The target is the penicillinase repressor.

Target sequence: MVKLSKSEEQLMEYIWKAGRAFMKDLIDSFPDPKPANTTVATLLKRMTEKGVISYTQYGNSREYYPLIKKADYFSKHVNSMIRNYFDDSVLQFASFFTKETNLSKEQLEELKQIVDHQIESLGKRKKKK

Starting minibinder sequence: SSQLQEDAERLANNGKSFHEDYKEQAERAEPGSEESRRSKALSTFNLLMHIALRRFARRAAAQ

Backbone model:
Amino acid sequence: MVKLSKSEEQLMEYIWKAGRAFMKDLIDSFPDPKPANTTVATLLKRMTEKGVISYTQYGNSREYYPLIKKADYFSKHVNSMIRNYFDDSVLQFASFFTKETNLSKEQLEELKQIVDHQIESLGKRKKKK
Amino acid sequence: SSQLQEDAERLANNGKSFHEDYKEQAERAEPGSEESRRSKALSTFNLLMHIALRRFARRAAAQ
């Protein structure tokens, strides 16, 4: 499992949002005060070495793009937490989640719709008409 | 522990990021479409994930 620092995750978010970006675009994505060019260059070098991004060279400039999907990165870290702190049980996590957020009836119904849509999607793939 | 708190806070921030992505996707989808409804539901789920993981992180910090 690839581990990114807080600064690397922030930069990775900008790269995922842009799809493809030059260092100038990435620096401009930060809130003020903007990080130094050398700081961002160091982060990009480390992230390239970790295999989470790559780039295409255009003269003196590099256009960076992600090598891993945001959803895959997030899901691996969530699964690690569920494994370590919720006895590898999605149901224990879901029970904690619903109790801690004090969900309204409307919010619970929205969550039920996610489950219902996933079930319907699987049924549609197997359903004859 | 401090590591648990930090990991939970990172996951909470990622949940907020996905909430915003799905919110934008719902706004771009045809009103009333299945894509619009699913994106709104996923947006809500990720916001709640953010909230739950923030609370989990606070409990870890208090130990």
């Amino acid at each position: 499992m690839v581990k990114l620092s807080k600064s690397e995750e922030q930069l990775m978010e900008y790269i995922w949002k842009a799809g493809r970006a030059f260092m100038k675009d990435l620096i401009d994505s930060f809130p003020d005060p903007k990080p130094a060019n050398t700081t961002v260059a160091t982060l990009l070098k480390r992230m390239t070495e970790k295999g989470v991004i790559s780039y295409t060279q255009y003269g003196n400039s590099r256009e960076y793009y992600p090598l891993i999907k945001k959803a895959d990165y997030f899901s691996k870290h969530v699964n690690s937490m569920i494994r370590n702190y919720f006895d590898d049980s999605v149901l224990q996590f879901a029970s904690f989640f619903t109790k801690e957020t004090n969900l309204s009836k409307e919010q619970l119904e929205e969550l039920k719709q996610i489950v219902d849509h996933q079930i319907e999607s699987l049924g549609k793939r197997k359903k004859k008409k | 522990s401090s590591q648990l708190q930090e990991d939970a806070e990172r996951l909470a921030n990622n949940g907020k990021s996905f909430h915003e992505d799905y919110k934008e996707q719902a706004e771009r989808a045809e009103p009333g479409s299945e894509e619009s409804r699913r994106s709104k539901a996923l947006s809500t789920f990720n916001l709640l994930m953010h909230i739950a993981l923030r609370r989990f992180a606070r409990r870890a910090a208090a130990q």

Every structure and binding outcome below is computed, not measured.

## Candidate 1: Asn14

Problem: How would swapping the binder's asparagine 14 to leucine change its engagement with the target?

Solution: Predicted engagement becomes far stronger, and this candidate becomes the working design. The starting binder cannot be placed reliably on the target. With the swap it settles into position, and Leu14, on its first helix, rests against the target's Tyr73 and Phe74. These aromatic rings probably suit leucine better than a polar amide, which is costly to bury without hydrogen-bond partners.

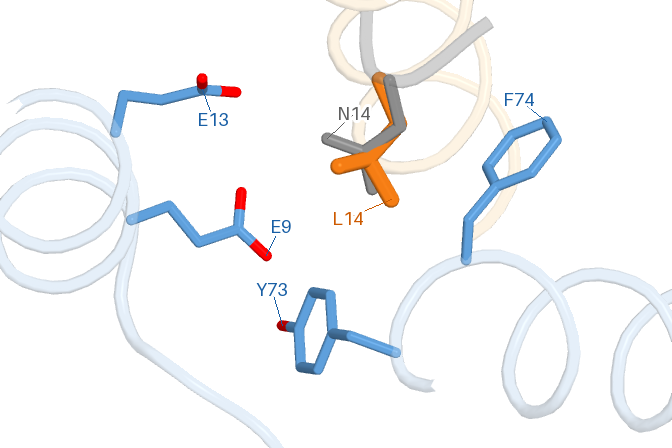
Asparagine 14 to leucine, with the old side chain in gray, the new one in orange, and target residues Glu9, Glu13, Tyr73 and Phe74 in blue. Each close-up shows one of several predicted models, with close polar atoms joined by dashes; a bond that most other predictions lack is treated as absent in the text.

## Candidate 2: Gly15

Problem: True or false: after swapping glycine 15 to alanine, the binder no longer binds as well as the working design.

Solution: False; it is predicted to bind about as well. Both residues only graze the target's Phe74 from the first helix. Alanine generally favors helices, but its methyl group brings no evident benefit here, so Gly15 stays.

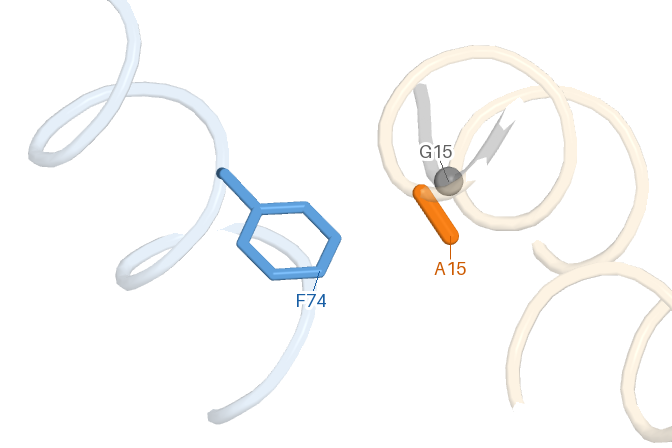
Glycine 15 to alanine, beside the target's Phe74.

## Candidate 3: Phe18 and Arg55

Problem: Is complex formation favored or disfavored by swapping phenylalanine 18 to isoleucine and arginine 55 to tyrosine?

Solution: Disfavored in the prediction, so neither swap is kept. On the first helix, Ile18 still meets the target's Lys70 and Phe74 but loses Ala71. On the second, Tyr55 lies against the target's Glu100 and Thr101, without arginine's hydrogen bond to the Glu100 backbone. The binder's Leu4 and Asp7 also lose hydrogen bonds to the target's Tyr85. These losses may explain the decline, though either swap could be responsible.

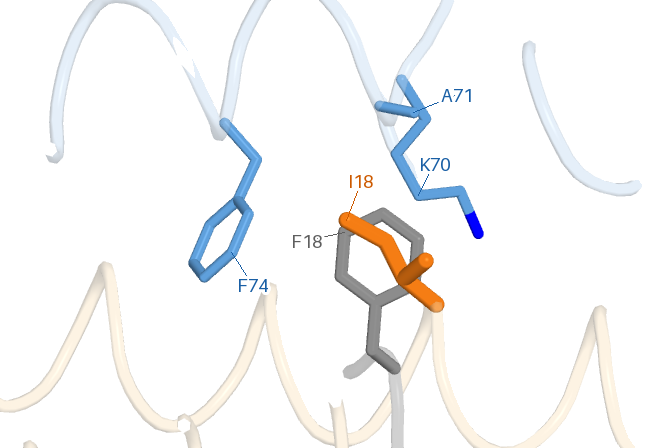
Phenylalanine 18 to isoleucine, with the target's Lys70, Ala71 and Phe74.

## Candidate 4: Arg55

Problem: Does swapping arginine 55 to phenylalanine give stronger binding than the working design's?

Solution: No, predicted binding weakens sharply, and Arg55 stays. Phenylalanine's ring cannot reproduce arginine's hydrogen bond to the backbone of the target's Glu100, and it offers no positive charge to that acidic neighbor. This is a plausible cause, but the candidate's placement is too uncertain to show its contacts.

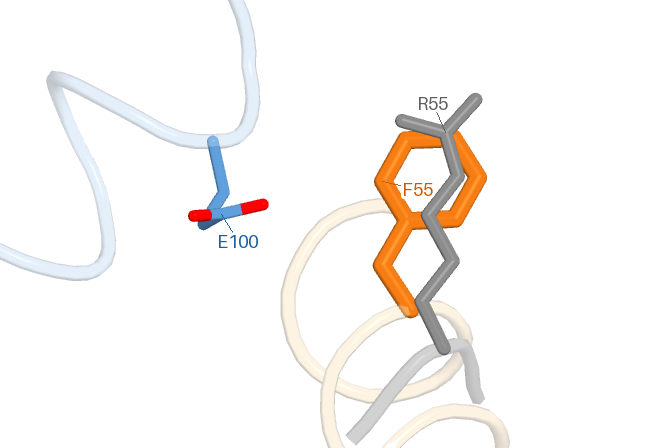
Arginine 55 to phenylalanine, with the target's Glu100.

## Candidate 5: Leu4 and Arg10

Problem: Tighter or looser binding after swapping the binder's leucine 4 to valine and arginine 10 to phenylalanine?

Solution: Looser, as modelled, and both first-helix swaps are dropped. Val4 still touches the target's Tyr85, but the backbone hydrogen bond to it disappears. Arg10 forms a salt bridge with the target's Glu9, hydrogen-bonds to the backbone of the target's Leu4 and leans on His77. Phe10 merely rests against Glu9 and Tyr73. Giving up polar links probably hurts, although the two swaps cannot be judged separately.

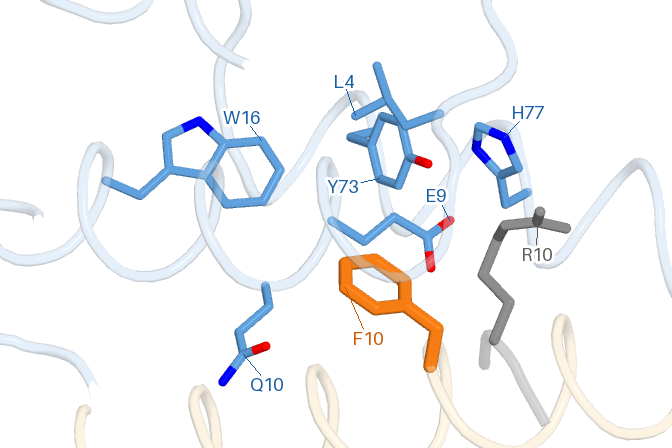
Arginine 10 to phenylalanine, with target residues including Leu4, Glu9, Tyr73 and His77.

## Candidate 6: Glu24 and Arg59

Problem: Could swapping glutamate 24 to serine and arginine 59 to valine weaken the interaction?

Solution: Yes, it is expected to weaken greatly, so the working design stands. Glu24 on the first helix forms a salt bridge with the target's Lys17, and Arg59 on the second forms one with the target's Glu100. Neither neutral replacement can do so, and no dependable bound arrangement emerges. Lost charge pairing is a likely cause, but this candidate cannot tell us which pair matters more.

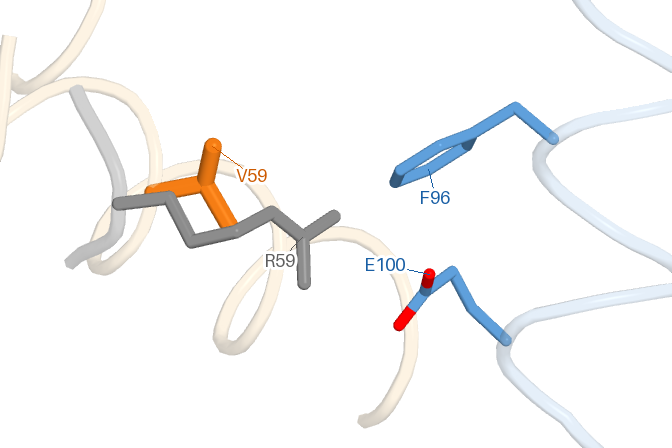
Arginine 59 to valine, with the target's Phe96 and Glu100.

## Candidate 7: Phe18 and Phe56

Problem: How would swapping phenylalanine 18 to leucine and phenylalanine 56 to leucine change engagement?

Solution: It strengthens predicted engagement greatly, and both swaps join Leu14 in the working design. Leu18 preserves the contacts with the target's Lys70, Ala71 and Phe74. On the second helix, Leu56 keeps the target's Phe86 and Phe96 and adds Met81.

Nearby, the binder's Met49 now reaches the target's Phe74 and Val78, and its Ala52 reaches Phe97, while a few contacts early in the first helix are lost. Smaller hydrophobic side chains may let the helices nestle closer to this aromatic surface, but the credit belongs to the pair.

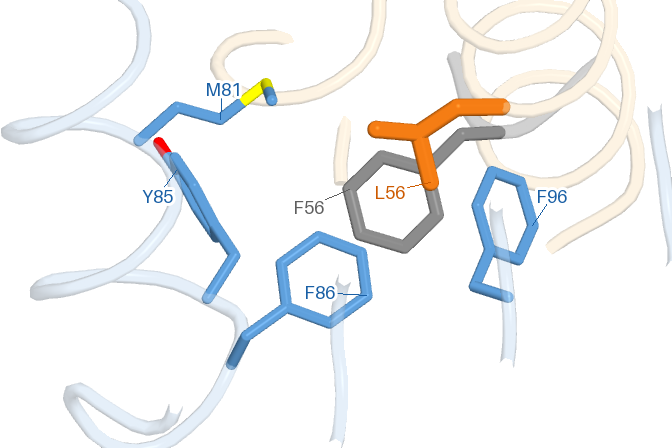
Phenylalanine 56 to leucine, with the target's Met81, Tyr85, Phe86 and Phe96.

## Candidate 8: Leu48 and Arg55

Problem: True or false: with leucine 48 changed to arginine and arginine 55 to lysine, binding falls short of the working design's.

Solution: True, predicted binding is weaker, and neither swap is kept. The contacts do not explain why. Arg48, on the second helix, touches the target's Phe97, Thr101 and Leu103 just as leucine does, and Lys55 retains the hydrogen bond and packing with Glu100. Placing a charge on a largely oily patch is one possible cost.

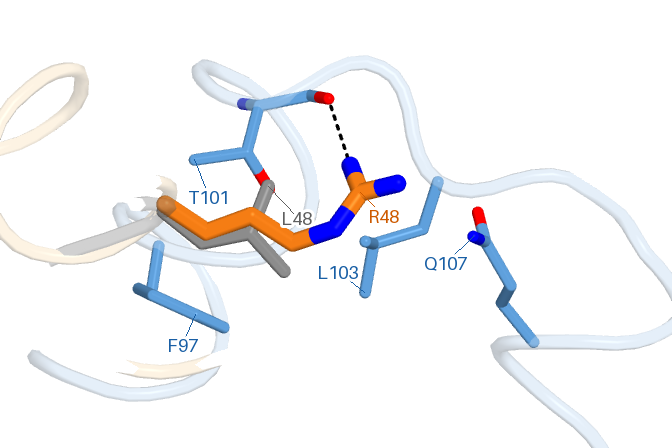
Leucine 48 to arginine, with the target's Phe97, Thr101, Leu103 and Gln107.

## Candidate 9: Ala52

Problem: Does swapping alanine 52 to leucine favor or disfavor complex formation?

Solution: It disfavors the modelled complex, so Ala52 stays. From the second helix, alanine touches only the target's Phe97, whereas leucine reaches Phe93, Phe96 and Phe97. That looks like a good chemical match, but the extra bulk may crowd a place where the two proteins already sit close together.

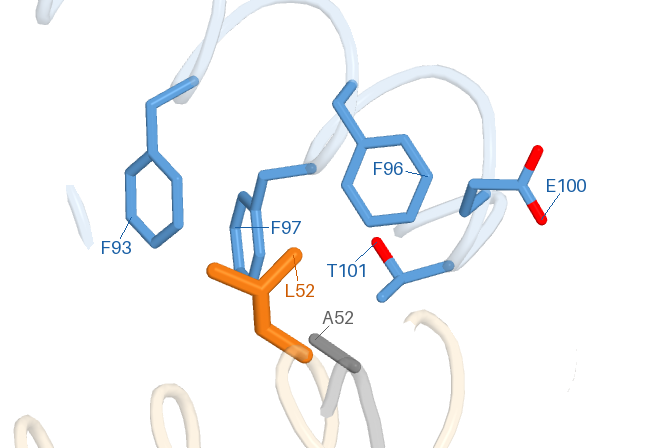
Alanine 52 to leucine, with target residues including Phe93, Phe96 and Phe97.

## Candidate 10: Leu56

Problem: Does swapping leucine 56 to alanine bring about stronger binding?

Solution: No, computed binding is far weaker, and Leu56 is retained. Alanine keeps the target's Phe96 but no longer reaches Met81 or Phe86, and the binder's Phe45 loses the target's Phe97. New contacts elsewhere do not compensate. A methyl group seems too small for a hydrophobic site that leucine fills well.

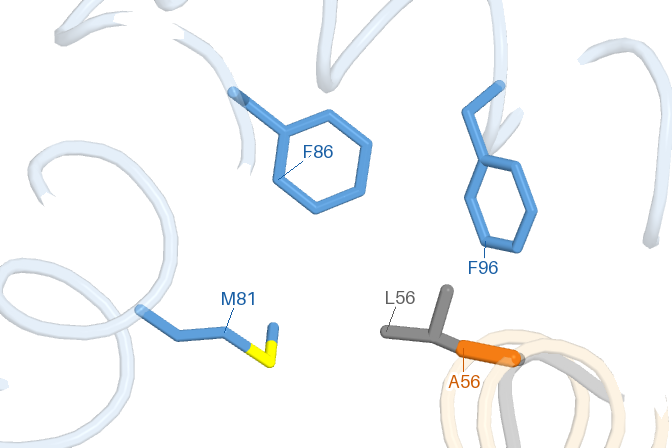
Leucine 56 to alanine, with the target's Met81, Phe86 and Phe96.

## Candidate 11: Glu24

Problem: Tighter or looser binding after swapping glutamate 24 to glutamine?

Solution: Neither, really, in the prediction, so Glu24 stays. In the current working design, Glu24 no longer holds a steady salt bridge with the target's Lys17, and glutamine finds no lasting partner either. There seems to be little to lose by removing this charge.

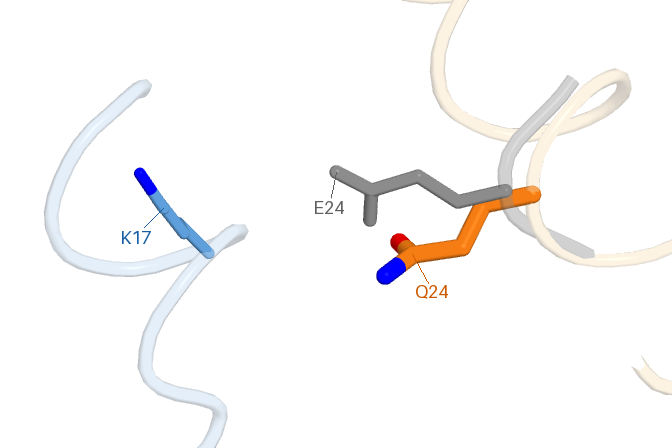
Glutamate 24 to glutamine, with the target's Lys17.

## Candidate 12: Ala29

Problem: Could swapping alanine 29 to glycine weaken the interaction?

Solution: Unlikely; it is expected to stay similar. Position 29 lies in the loop between the binder's helices, where neither residue makes sustained contact with the target. The loop appears to tolerate glycine's flexibility, but the swap is not carried forward.

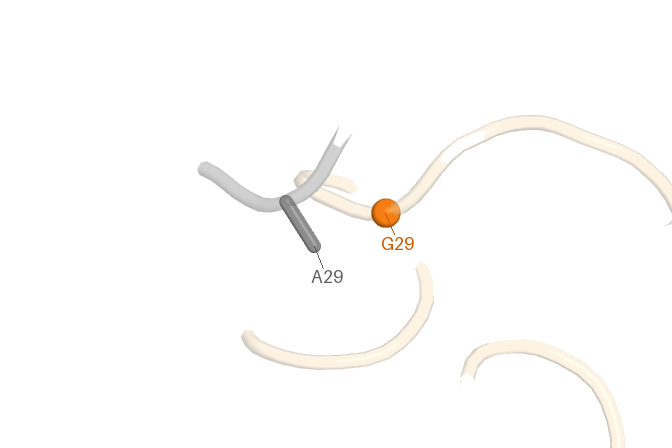
Alanine 29 to glycine, with no target residue near enough to show.

## Candidate 13: Asn13 and Asn46

Problem: How would swapping asparagine 13 to arginine and asparagine 46 to methionine change engagement?

Solution: Predicted engagement is about unchanged, and both asparagines stay. On the first helix, Asn13 has no steady partner, while Arg13 forms a salt bridge with the target's Glu9 but also approaches its positive Lys6. On the second, Met46 turns a glancing touch on the target's Phe74 into real packing. Meanwhile, the binder's Arg10 loses its hydrogen bond to the target's backbone. The gains and costs may cancel.

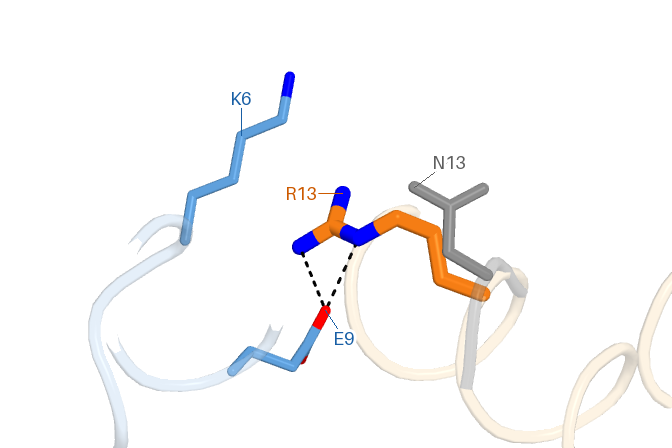
Asparagine 13 to arginine, with the target's Lys6 and Glu9.

## Candidate 14: Arg28

Problem: True or false: swapping arginine 28 to glutamate leaves the binder holding the target less well.

Solution: False; computed binding is much the same, and Arg28 stays. At this end of the first helix, neither side chain consistently meets the target, which probably explains why even a charge reversal makes so little difference.

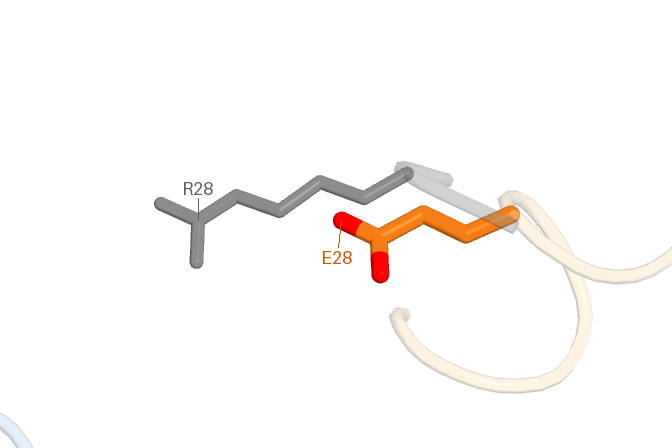
Arginine 28 to glutamate, with no target residue close enough to draw.

## Candidate 15: Arg28 and Thr44

Problem: Is complex formation favored or disfavored by swapping arginine 28 to glutamate together with threonine 44 to arginine?

Solution: Neither; the prediction hardly moves, and the pair is set aside. Glu28 again has no partner. On the second helix, Thr44 has no steady contact in this working design, whereas Arg44 lies against the target's Glu110 and forms a salt bridge with it. Such bridges often add little when water competes for both charges, which may be the case here.

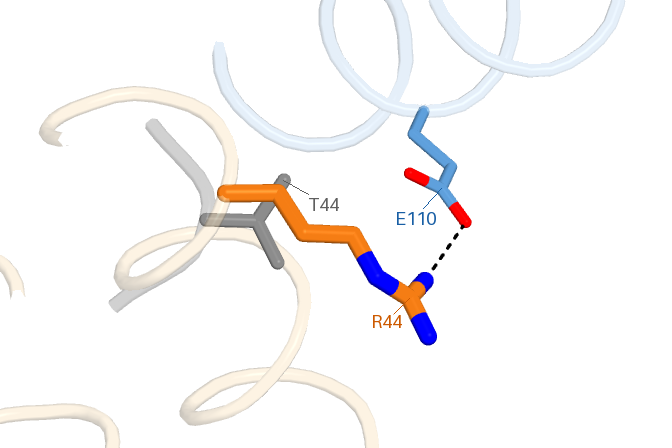
Threonine 44 to arginine, with the target's Glu110.

## Candidate 16: Leu53

Problem: Does swapping leucine 53 to methionine give stronger binding than the working design's?

Solution: Yes, stronger binding is predicted, and Met53 enters the working design. From the second helix, leucine contacts the target's Phe74 and Met81, while methionine meets Phe93 instead. Its longer, flexible chain may fit more comfortably among the rings.

The first helix also gains contacts: the binder's Leu4 and Asp7 settle against the target's Met81 and Tyr85, respectively, and the binder's Glu9 forms a salt bridge with the target's Lys6. The binder's Arg59 loses touch with the target's Phe96. Some of the benefit may therefore come from an adjustment across the interface.

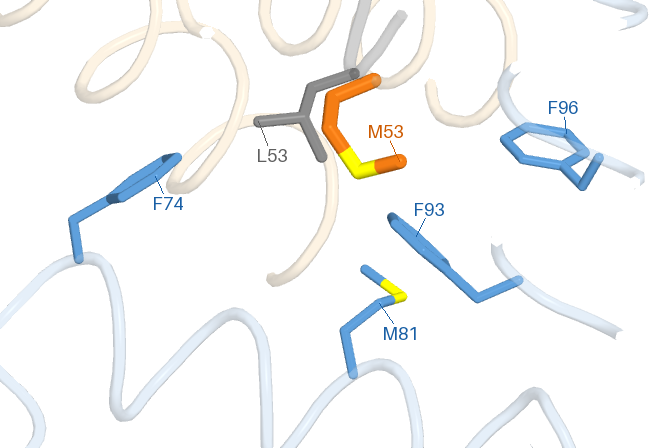
Leucine 53 to methionine, with the target's Phe74, Met81, Phe93 and Phe96.

## Candidate 17: Glu24 and Arg38

Problem: Tighter or looser binding after swapping glutamate 24 to lysine and arginine 38 to tyrosine?

Solution: Neither, as modelled, so the working design is unchanged. On the second helix, Arg38 only brushes the target's Gln113 and His117, while Tyr38 sits against Ile114 and His117 and hydrogen-bonds to Gln118. However, Lys24 replaces an unpaired glutamate with a positive charge near the target's Lys17, and the binder's Glu34 ends up near the target's Glu120. Repulsion may offset what tyrosine adds.

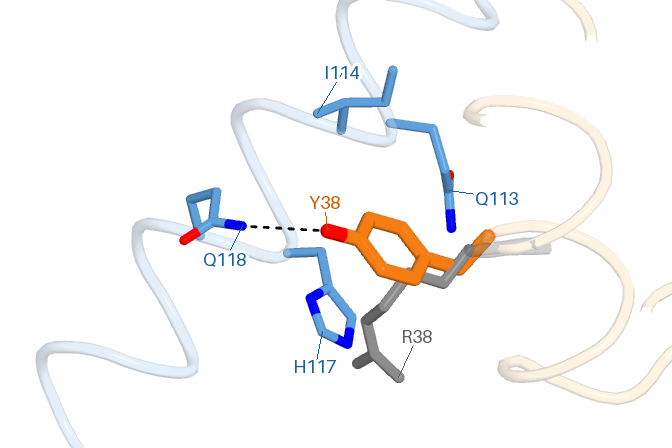
Arginine 38 to tyrosine, with the target's Gln113, Ile114, His117 and Gln118.

## Candidate 18: Leu48

Problem: Could swapping leucine 48 to alanine weaken the interaction?

Solution: Unlikely; the predicted interaction stays similar, and Leu48 remains. Alanine still touches the target's Phe97, Thr101 and Leu103, though not Gln107. The binder's Thr44 and Ala52 lose some packing, while its Arg55 gains a salt bridge with the target's Glu100. A small nonpolar side chain seems sufficient here.

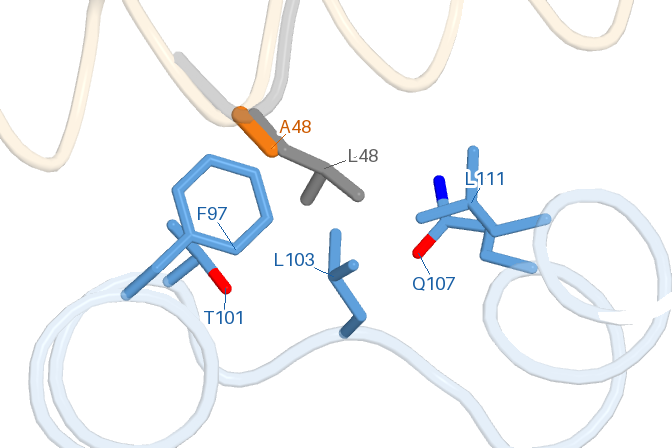
Leucine 48 to alanine, with target residues including Phe97, Thr101, Leu103 and Gln107.

## Candidate 19: Leu42

Problem: How would swapping leucine 42 to serine change engagement?

Solution: It leaves computed engagement about the same, and the swap is not kept. Leu42, on the second helix, rests against the target's Ile114, which the small, polar serine only skims. This hydrophobic contact apparently contributes little.

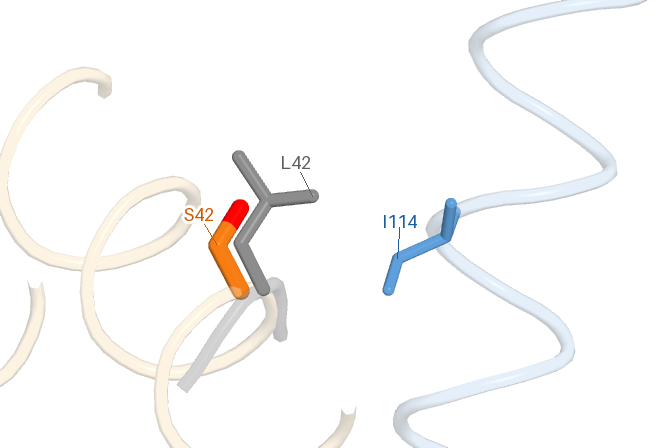
Leucine 42 to serine, with the target's Ile114.

## What the target wants

The best design overall is candidate 16, predicted to bind far better than the start. It carries asparagine 14 to leucine, phenylalanine 18 to leucine, leucine 53 to methionine and phenylalanine 56 to leucine.

Final sequence: SSQLQEDAERLANLGKSLHEDYKEQAERAEPGSEESRRSKALSTFNLLMHIAMRRLARRAAAQ

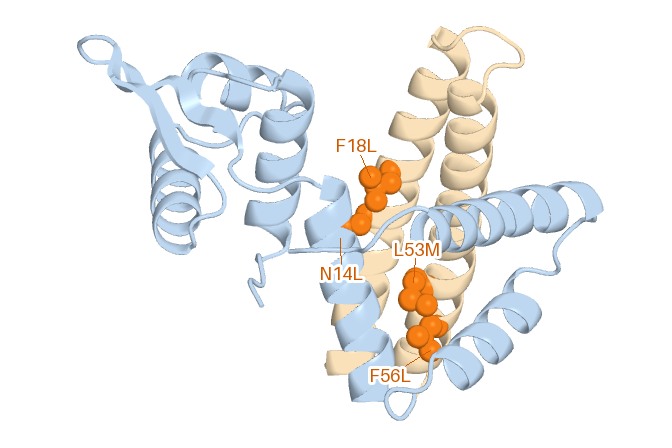
The final complex, with the target in pale blue, the binder in pale orange and the side chains that differ from the start as orange spheres.

Above all, the predictions favor medium-sized hydrophobic side chains against the target's aromatic surface. On the binder's first helix, that means leucine at 14 against Tyr73 and Phe74. On the second, it means methionine at 53 against Phe93, and leucine at 56 against Met81, Phe86 and Phe96. Leucine at 18 fits the pattern, though its benefit is seen only together with Leu56. The binder's Leu11, Phe45 and Met49 complete this face but are never varied.

Size needs matching to each site. The predictions favor keeping position 52 small and strongly disfavor alanine at 56, while position 48 accepts either leucine or alanine.

Around this core, they favor keeping Arg55 beside the target's Glu100. Paired swaps suggest, less firmly, keeping Arg10 opposite the target's Glu9, keeping Arg59 opposite Glu100, and avoiding a charge at 48. Changes at 24, 28, 29 and 42 make little difference, as do the candidates that add contacts at 13, 38, 44 and 46. The main things to avoid, by these predictions, are a polar residue at 14, overfilling or hollowing out the core, and trading the arginines that face Glu9 and Glu100 for nonpolar side chains.